User: The target is a pyridoxamine 5'-phosphate oxidase N-terminal domain-containing protein from Sporomusaceae.

Target sequence: MTNETQCTKSLITINSEIKDVILASPFIALASVSETGQPHLIVVGKVKEIRDDSHLVFGVYKMDVTRQNLSQTGDLQVVAVSGKVGYRFTGKAVVQDSELVFSIHQVDTLL

Starting minibinder: DEELRYMAYYMLKSMVQTLGEPRVEKVLNGFIEEQPEMGRILKREIEKVAKELGVKIKLRPPKNQ

Structure prediction before any mutation:
Amino acid sequence: MTNETQCTKSLITINSEIKDVILASPFIALASVSETGQPHLIVVGKVKEIRDDSHLVFGVYKMDVTRQNLSQTGDLQVVAVSGKVGYRFTGKAVVQDSELVFSIHQVDTLL
Amino acid sequence: DEELRYMAYYMLKSMVQTLGEPRVEKVLNGFIEEQPEMGRILKREIEKVAKELGVKIKLRPPKNQ
């Protein structure tokens, strides 16, 4: 079961069940943290793209504080929900060319 | 709306676990101030879930802007 996309061991490749929840989620929560540990929460609509089954791509509209936090720490948590099923994703994100690109390092099922 | 309730539940539970209760109120009020439209959608469900979980928070009303 070799991952031919050559993702590093630090990346998680998500399955179709998880992708379906992300795509169905009416809102997606993004939590970032500053270099001093100050957390910041925003909620966005649909994910722009699930790239290579290991990255979530978002637009960057009105994300000034989130962008600043990501430039400092790169840390992001993402929450998506469909019905009673929820996932929390932990990982690193960067803002590139008007896109927020989030690399998935950990997935937790929310209960 | 059931999905809004679960989103509020998972957001609040995750924040309490990672931040501790004292910081959750500040983070949520910052969210509501920055995103008043999303605050109008989620505030009531967040308040309901906070009561159910015993999390003490006082959320400000979203602006009509």

Model: All structures and binding effects here are model predictions, so experiments might show something different.

User: The first variant makes E2R and K13S in the binder's first helix. E2 grazes target K84, and K13 hydrogen-bonds to the backbone of target L111. What happens?

Model: The pair is predicted to impair binding. R2 rests against K84, but S13 has no lasting contact, probably because serine is too short to reach L111.

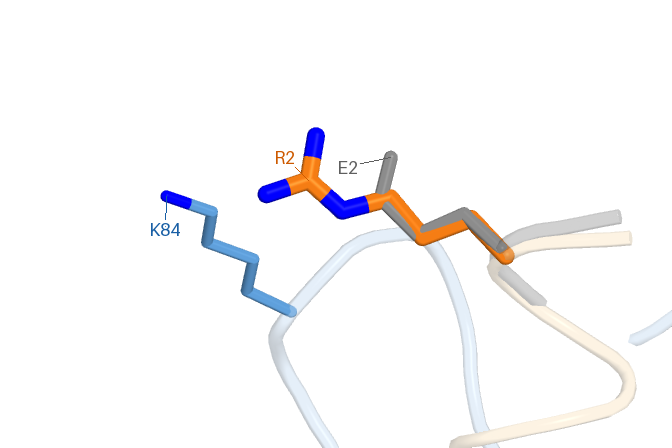
E2R beside K84, with the old side chain gray, the new one orange and target residues blue. Each close-up shows one of several predicted models, with close polar atoms joined by dashes; some don't hold up in repeat predictions, and the text doesn't count them.

User: What about Y10R with Q17V? Y10 lies against target V81, G86 and L110 and hydrogen-bonds to the K84 backbone, while Q17 brushes target R88.

Model: This variant is predicted to bind much more weakly. R10 contacts L110 and L111 instead, and V17 loses touch. Arginine probably cannot cover the nonpolar patch as a ring does.

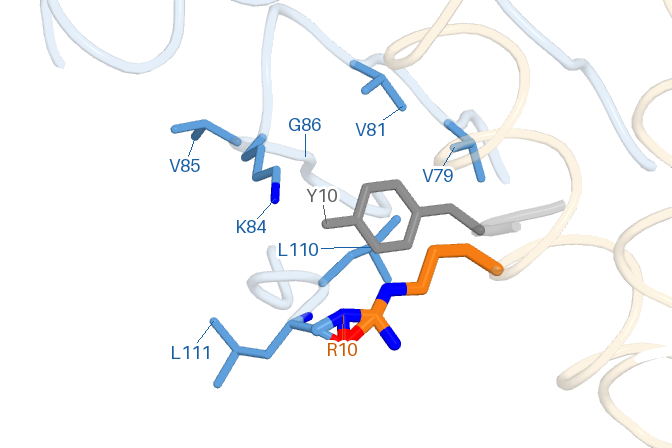
Y10R near target V81, G86, L110 and L111.

User: And Y10K with Y6I? Y6 leans on target K84, whose backbone Y10 bonds to.

Model: Together they are predicted to be very harmful. The binder has no reliable placement, so new contacts are unknown. Removing both rings may leave this end of the helix unanchored.

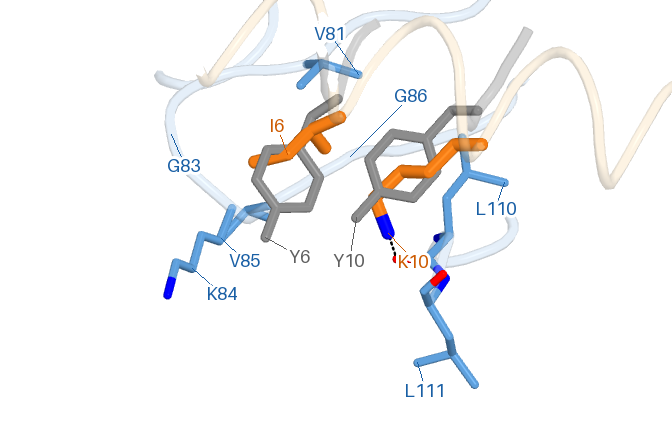
Y10K and Y6I around target V81, K84 and L110.

User: Q17N and L28N replace residues that only skim target R88 and L41, respectively. Does that matter?

Model: The variant is far inferior by the score, and its position is uncertain. Such faint contacts don't explain that; asparagine, a poor helix former, might destabilize the binder itself.

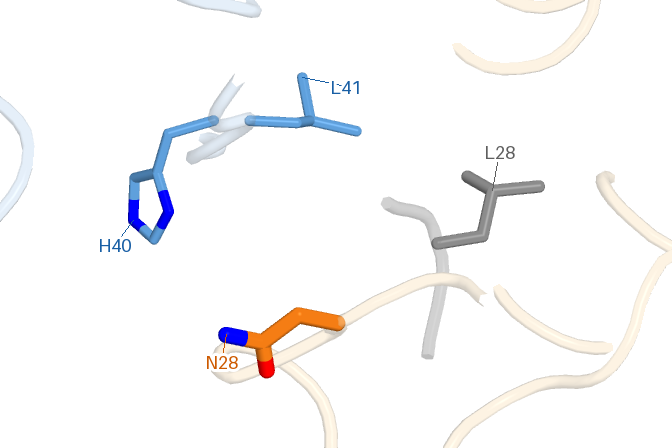
L28N near target H40 and L41, with the variant laid onto the earlier design's pose.

User: Next come S14D and Q35D. S14 hydrogen-bonds to target R88. Q35, in a binder loop, touches target I42 and bonds to the V43 backbone.

Model: These are predicted to impair binding severely. D14 forms a salt bridge with R88, but D35 hardly reaches V43, and binder Y10 loses its hold on V81, K84 and G86. The losses apparently outweigh the charge pairing.

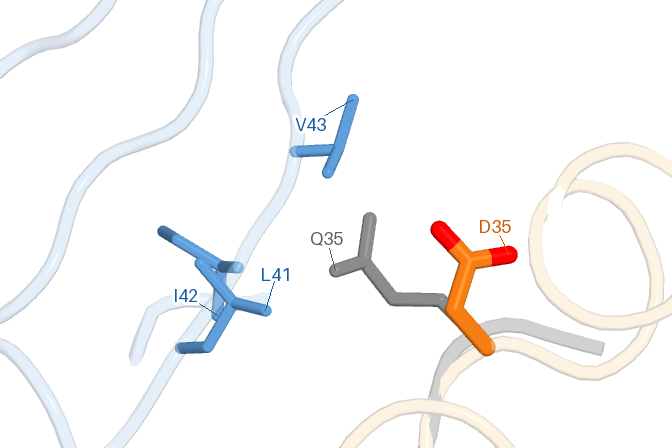
Q35D beside target L41, I42 and V43.

User: How about S14P with L19K, changing the serine that bonds to target R88 and the leucine resting on target P39?

Model: Much weaker binding is predicted, with no dependable binding geometry. Proline may disrupt the first helix, and lysine brings charge to a nonpolar contact.

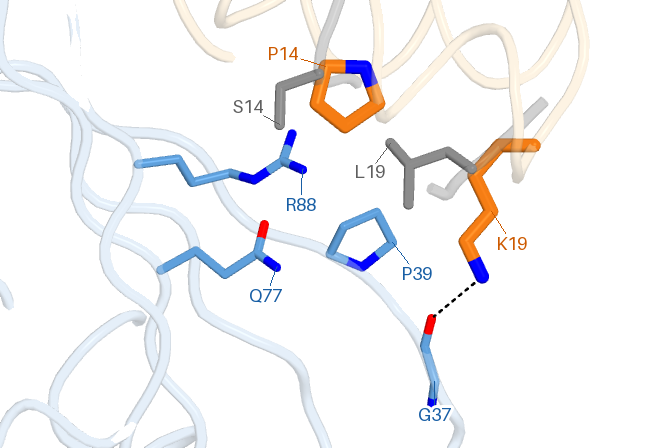
L19K and S14P near target P39 and R88.

User: K13F replaces the lysine bonded to target L111, and M38L changes a third-helix residue lying on target F27 and V43. The result?

Model: The combination is predicted to be very harmful. L38 keeps both partners, whereas F13 finds none. A phenylalanine side chain cannot donate that hydrogen bond, which may explain the drop.

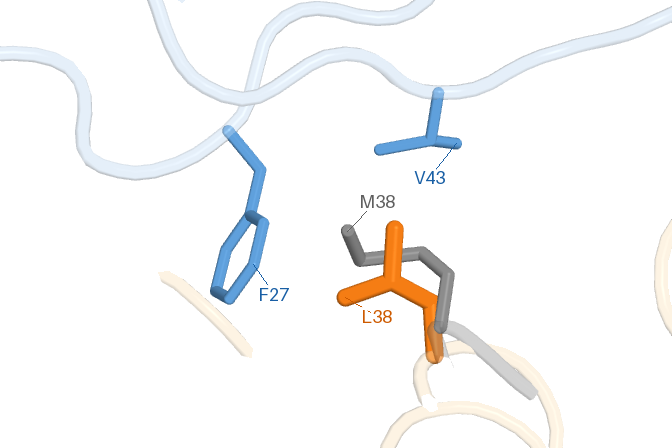
M38L against target F27 and V43.

User: What of L4I and L19F? These first-helix leucines sit against target F27 and P39, respectively.

Model: They are predicted to improve binding, so this becomes the best design so far. I4 only grazes F27, but F19 spans A31 and P39. Binder Q17 and T18 also gain hydrogen bonds to target R88 and Q77. The larger ring plausibly seats the helix better, though neither mutation appears alone.

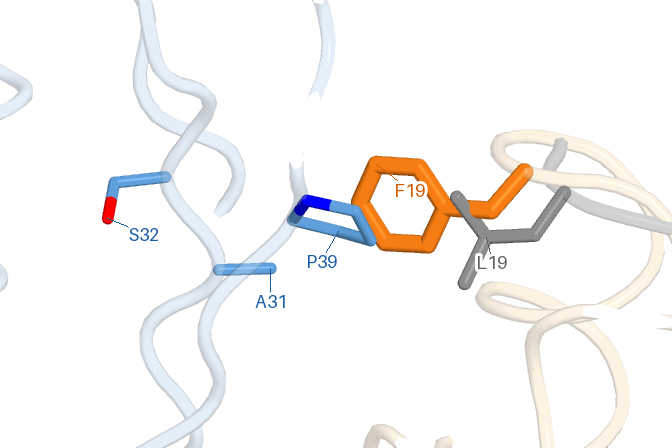
L19F beside target A31, S32 and P39.

User: On that design, what do E2M and L28F do? E2 now contacts target K84, and L28 still skims target L41.

Model: They are predicted to be harmless but no help, and are not kept. M2 stays on K84 and F28 settles against L41, while binder L42 leaves target V43. Gains and losses seem to cancel.

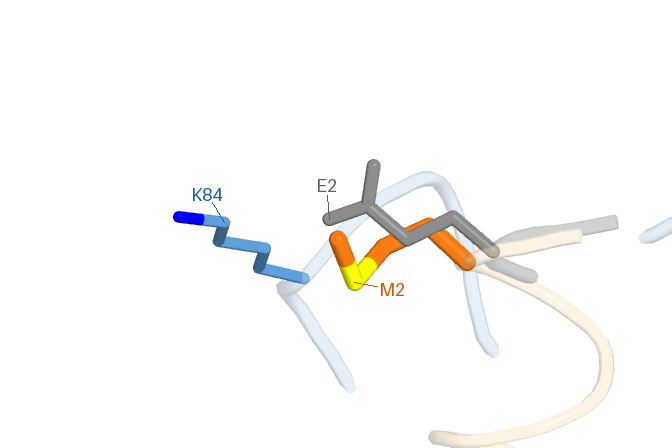
E2M next to target K84.

User: I4L restores the original leucine where I4 brushes target F27, and L42V shortens a third-helix residue touching target V43. How does that fare?

Model: It is far inferior by the score. L4 regains F27, but V42 loses its contact, binder M11 leaves V43, and the bonds to R88 and Q77 disappear. Valine may be too short to support this nonpolar cluster.

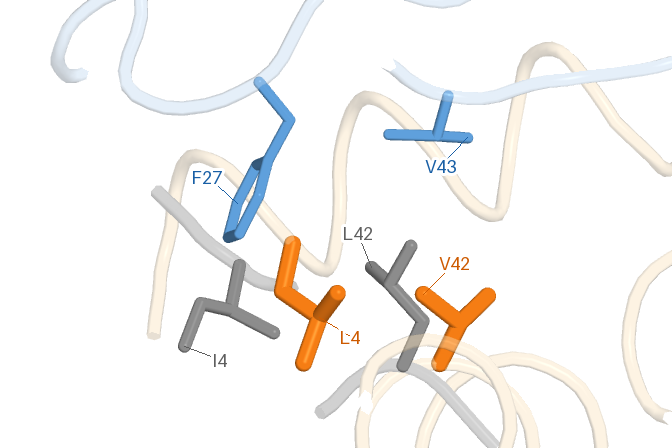
I4L and L42V near target F27 and V43.

User: And F31A with Q35R? F31, in the second helix, covers target L41 and V43, while Q35 holds I42 and the V43 backbone.

Model: This is predicted to bind far more weakly, and the binder cannot be placed with confidence. Alanine probably leaves a gap, and arginine may not reproduce glutamine's backbone bond.

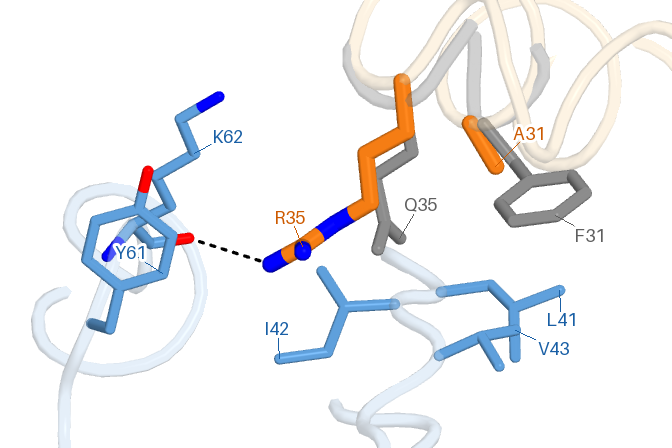
Q35R and F31A near target L41, I42 and V43.

User: E2A trims the glutamate on target K84, and Q35I changes the glutamine bonded to target V43. What follows?

Model: The pair is predicted to impair binding greatly, leaving the arrangement unresolved. Since position 2 accepted methionine, I suspect Q35I, whose side chain cannot hydrogen-bond.

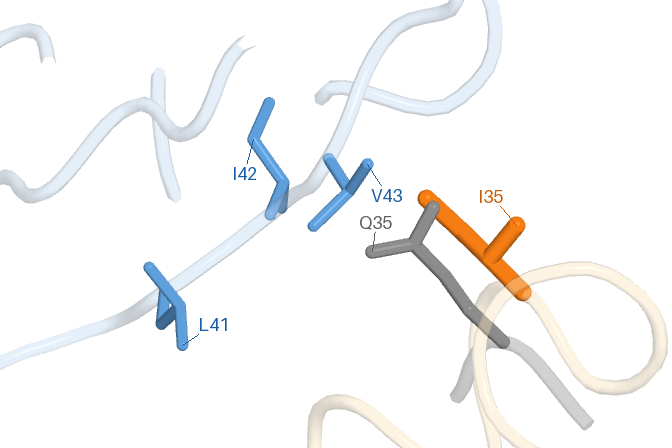
Q35I beside target L41, I42 and V43.

User: What about Y10S and F19E? Y10 now touches target V81, V85, G86, L110 and L111, with bonds to the K84 and L110 backbones. F19 covers target A31 and P39.

Model: These are predicted to be highly harmful, and no trustworthy pose emerges. Small or charged replacements likely strip away nonpolar packing at two separate sites.

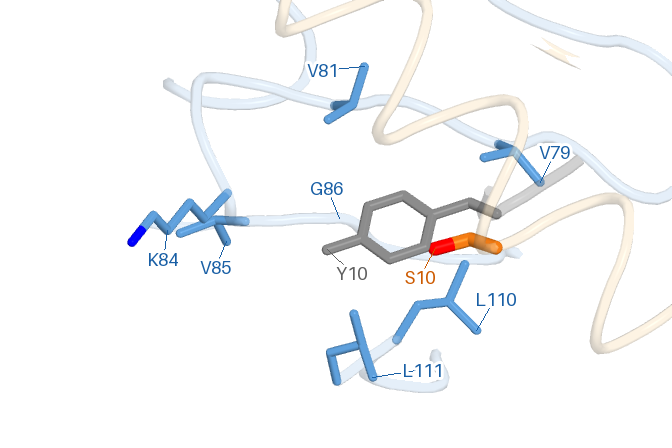
Y10S near target V81, G86 and L110, with the variant laid onto the earlier design's pose.

User: Y6S and Q35S put serines where the binder meets target K84 and the I42–V43 stretch. What is the effect?

Model: The variant is predicted to bind much more weakly. S6 touches V81 and bonds to the G83 backbone, but S35 loses the target, and binder Y10 loses its K84 bond. Every Q35 replacement so far accompanies a large drop, suggesting glutamine's reach and amide matter.

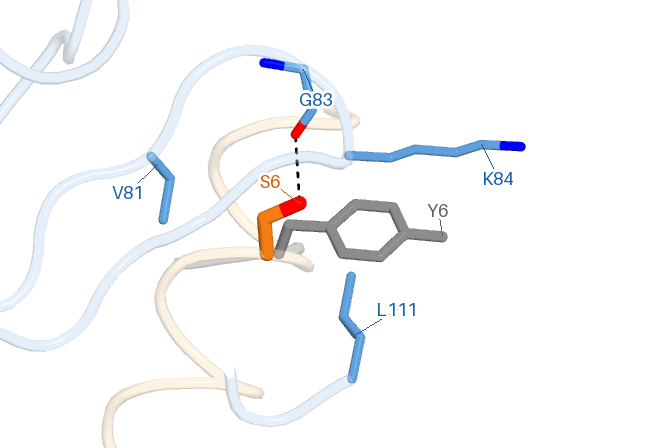
Y6S near target V81, G83 and K84.

User: And Y6N with V27I? Y6 leans on target K84, and V27, in the second helix, on target P39.

Model: This pair is predicted to be helpful and gives the new best design so far. N6 bonds to the G83 backbone as binder E3 lets go of it, and I27 reaches L41 as well as P39. Serine made a G83 bond too, so the gain may depend on the extra packing or on keeping Q35.

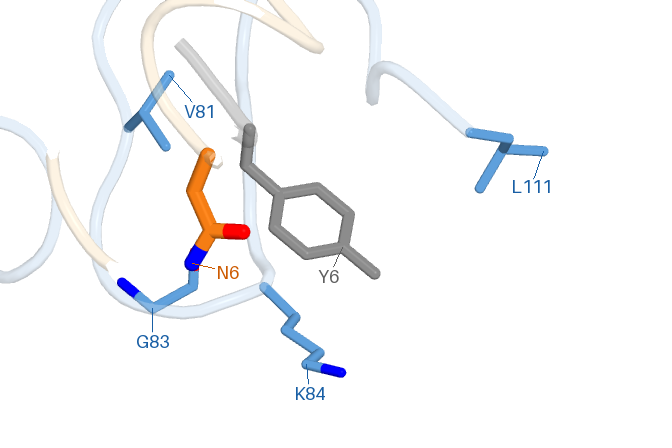
Y6N near target V81, G83 and K84.

User: From there, what do M7F and F31M do? M7 contacts target F27, I28, A29 and V81, and F31 covers target L41 and V43.

Model: The exchange is predicted to bind more tightly, making it the best design so far. F7 keeps methionine's partners and adds V43, M31 retains L41 and V43, and binder L42 gains target F27. The ring probably fills this hydrophobic patch better, with flexible M31 perhaps making room.

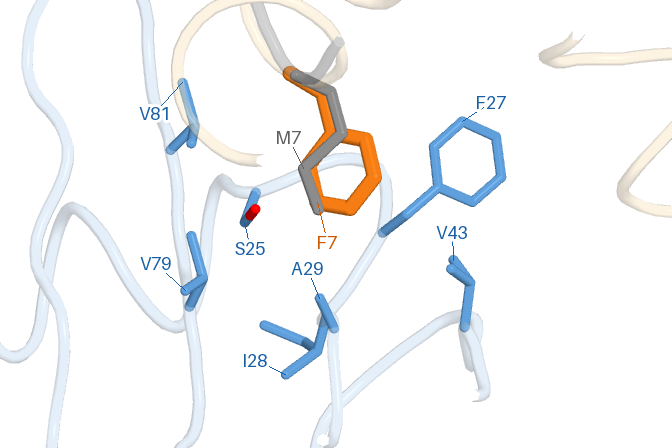
M7F among target F27, I28, A29, V43 and V81.

User: K26D changes a residue grazing target Q38, and M38K one lying on target F27 and V43. How do they compare?

Model: The variant is about level by the score and is not carried forward. D26 has no stable contact, while K38 keeps F27 and V43 and adds V44. Lysine's long carbon chain can probably stand in for methionine.

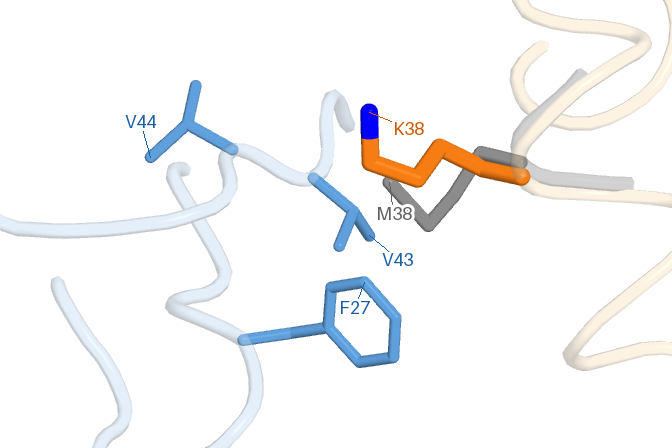
M38K against target F27, V43 and V44.

User: What if F7M and F19L restore the starting residues? F7 occupies the patch around target F27, A29 and V43, and F19 spans target A31 and P39.

Model: Reverting both is predicted to impair binding sharply. M7 keeps only V81, L19 scarcely meets P39, and binder Q17 loses its R88 bond. The rings likely brace the first helix together, though their shares cannot be separated.

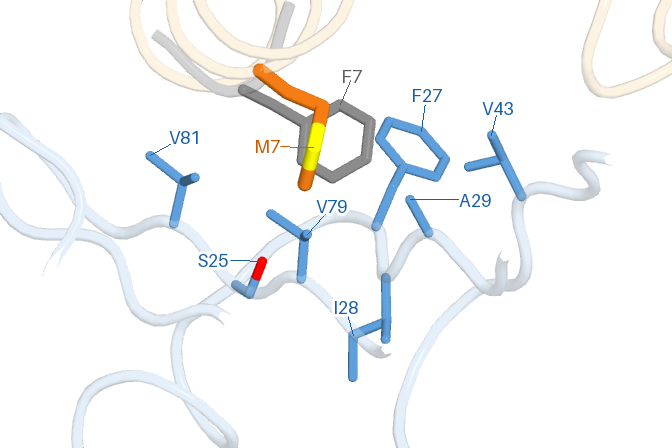
F7M near target F27, A29, V43 and V81.

User: And S14D with M31E? S14 bonds to target R88 and touches L110, while M31 rests on target L41 and V43.

Model: They are predicted to be very harmful. D14 again makes a salt bridge with R88, but E31 only brushes L41, and binder F7 loses V43. A carboxylate probably suits that nonpolar surface poorly. Aspartate may also cost something, since both S14D variants pull binder Y10 off G86.

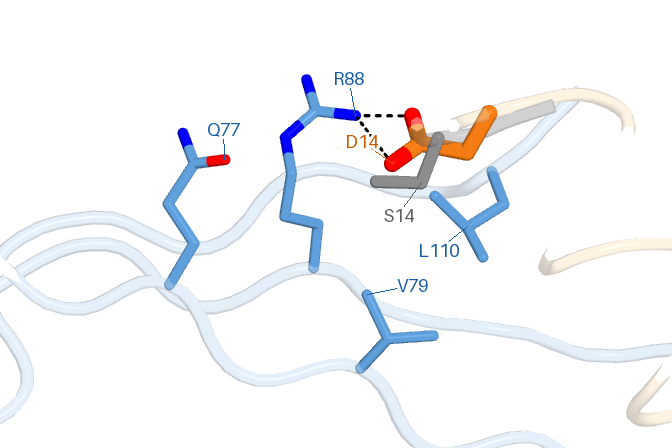
S14D near target Q77, R88 and L110.

User: Which design comes out best overall?

Model: The one carrying L4I, Y6N, M7F, L19F, V27I and F31M. It is far superior to the start by the score, with a confidently predicted interface.

Final sequence: DEEIRNFAYYMLKSMVQTFGEPRVEKILNGMIEEQPEMGRILKREIEKVAKELGVKIKLRPPKNQ

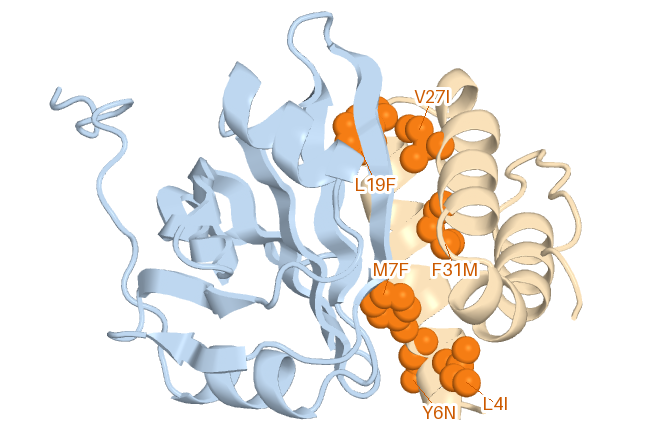
The whole final complex, with the target pale blue, the binder pale orange and side chains that differ from the start as orange spheres.

User: What does this target want from a binder?

Model: The predictions favor broad nonpolar coverage of its strands, led by aromatic rings on the binder's first helix: F7 over target F27, A29, V43 and V81, Y10 against V81, G86 and L110, and F19 on A31 and P39. Hydrophobic side chains at binder positions 27, 31 and 42 extend that coverage across P39, L41 and V43, while position 38 appears to accept either methionine or lysine.

Around this core, they favor hydrogen bonds to the target backbone, from N6 to G83, Y10 to K84, K13 to L111 and Q35 to V43, plus neutral S14 and Q17 facing R88.

Because the mutations come in pairs, individual effects remain inferences. Still, the predictions argue against replacing Y10, K13 or Q35, shrinking 31 to alanine or 42 to valine, putting charge at 19 or 31, and introducing proline or aspartate at 14, even though aspartate offers a salt bridge.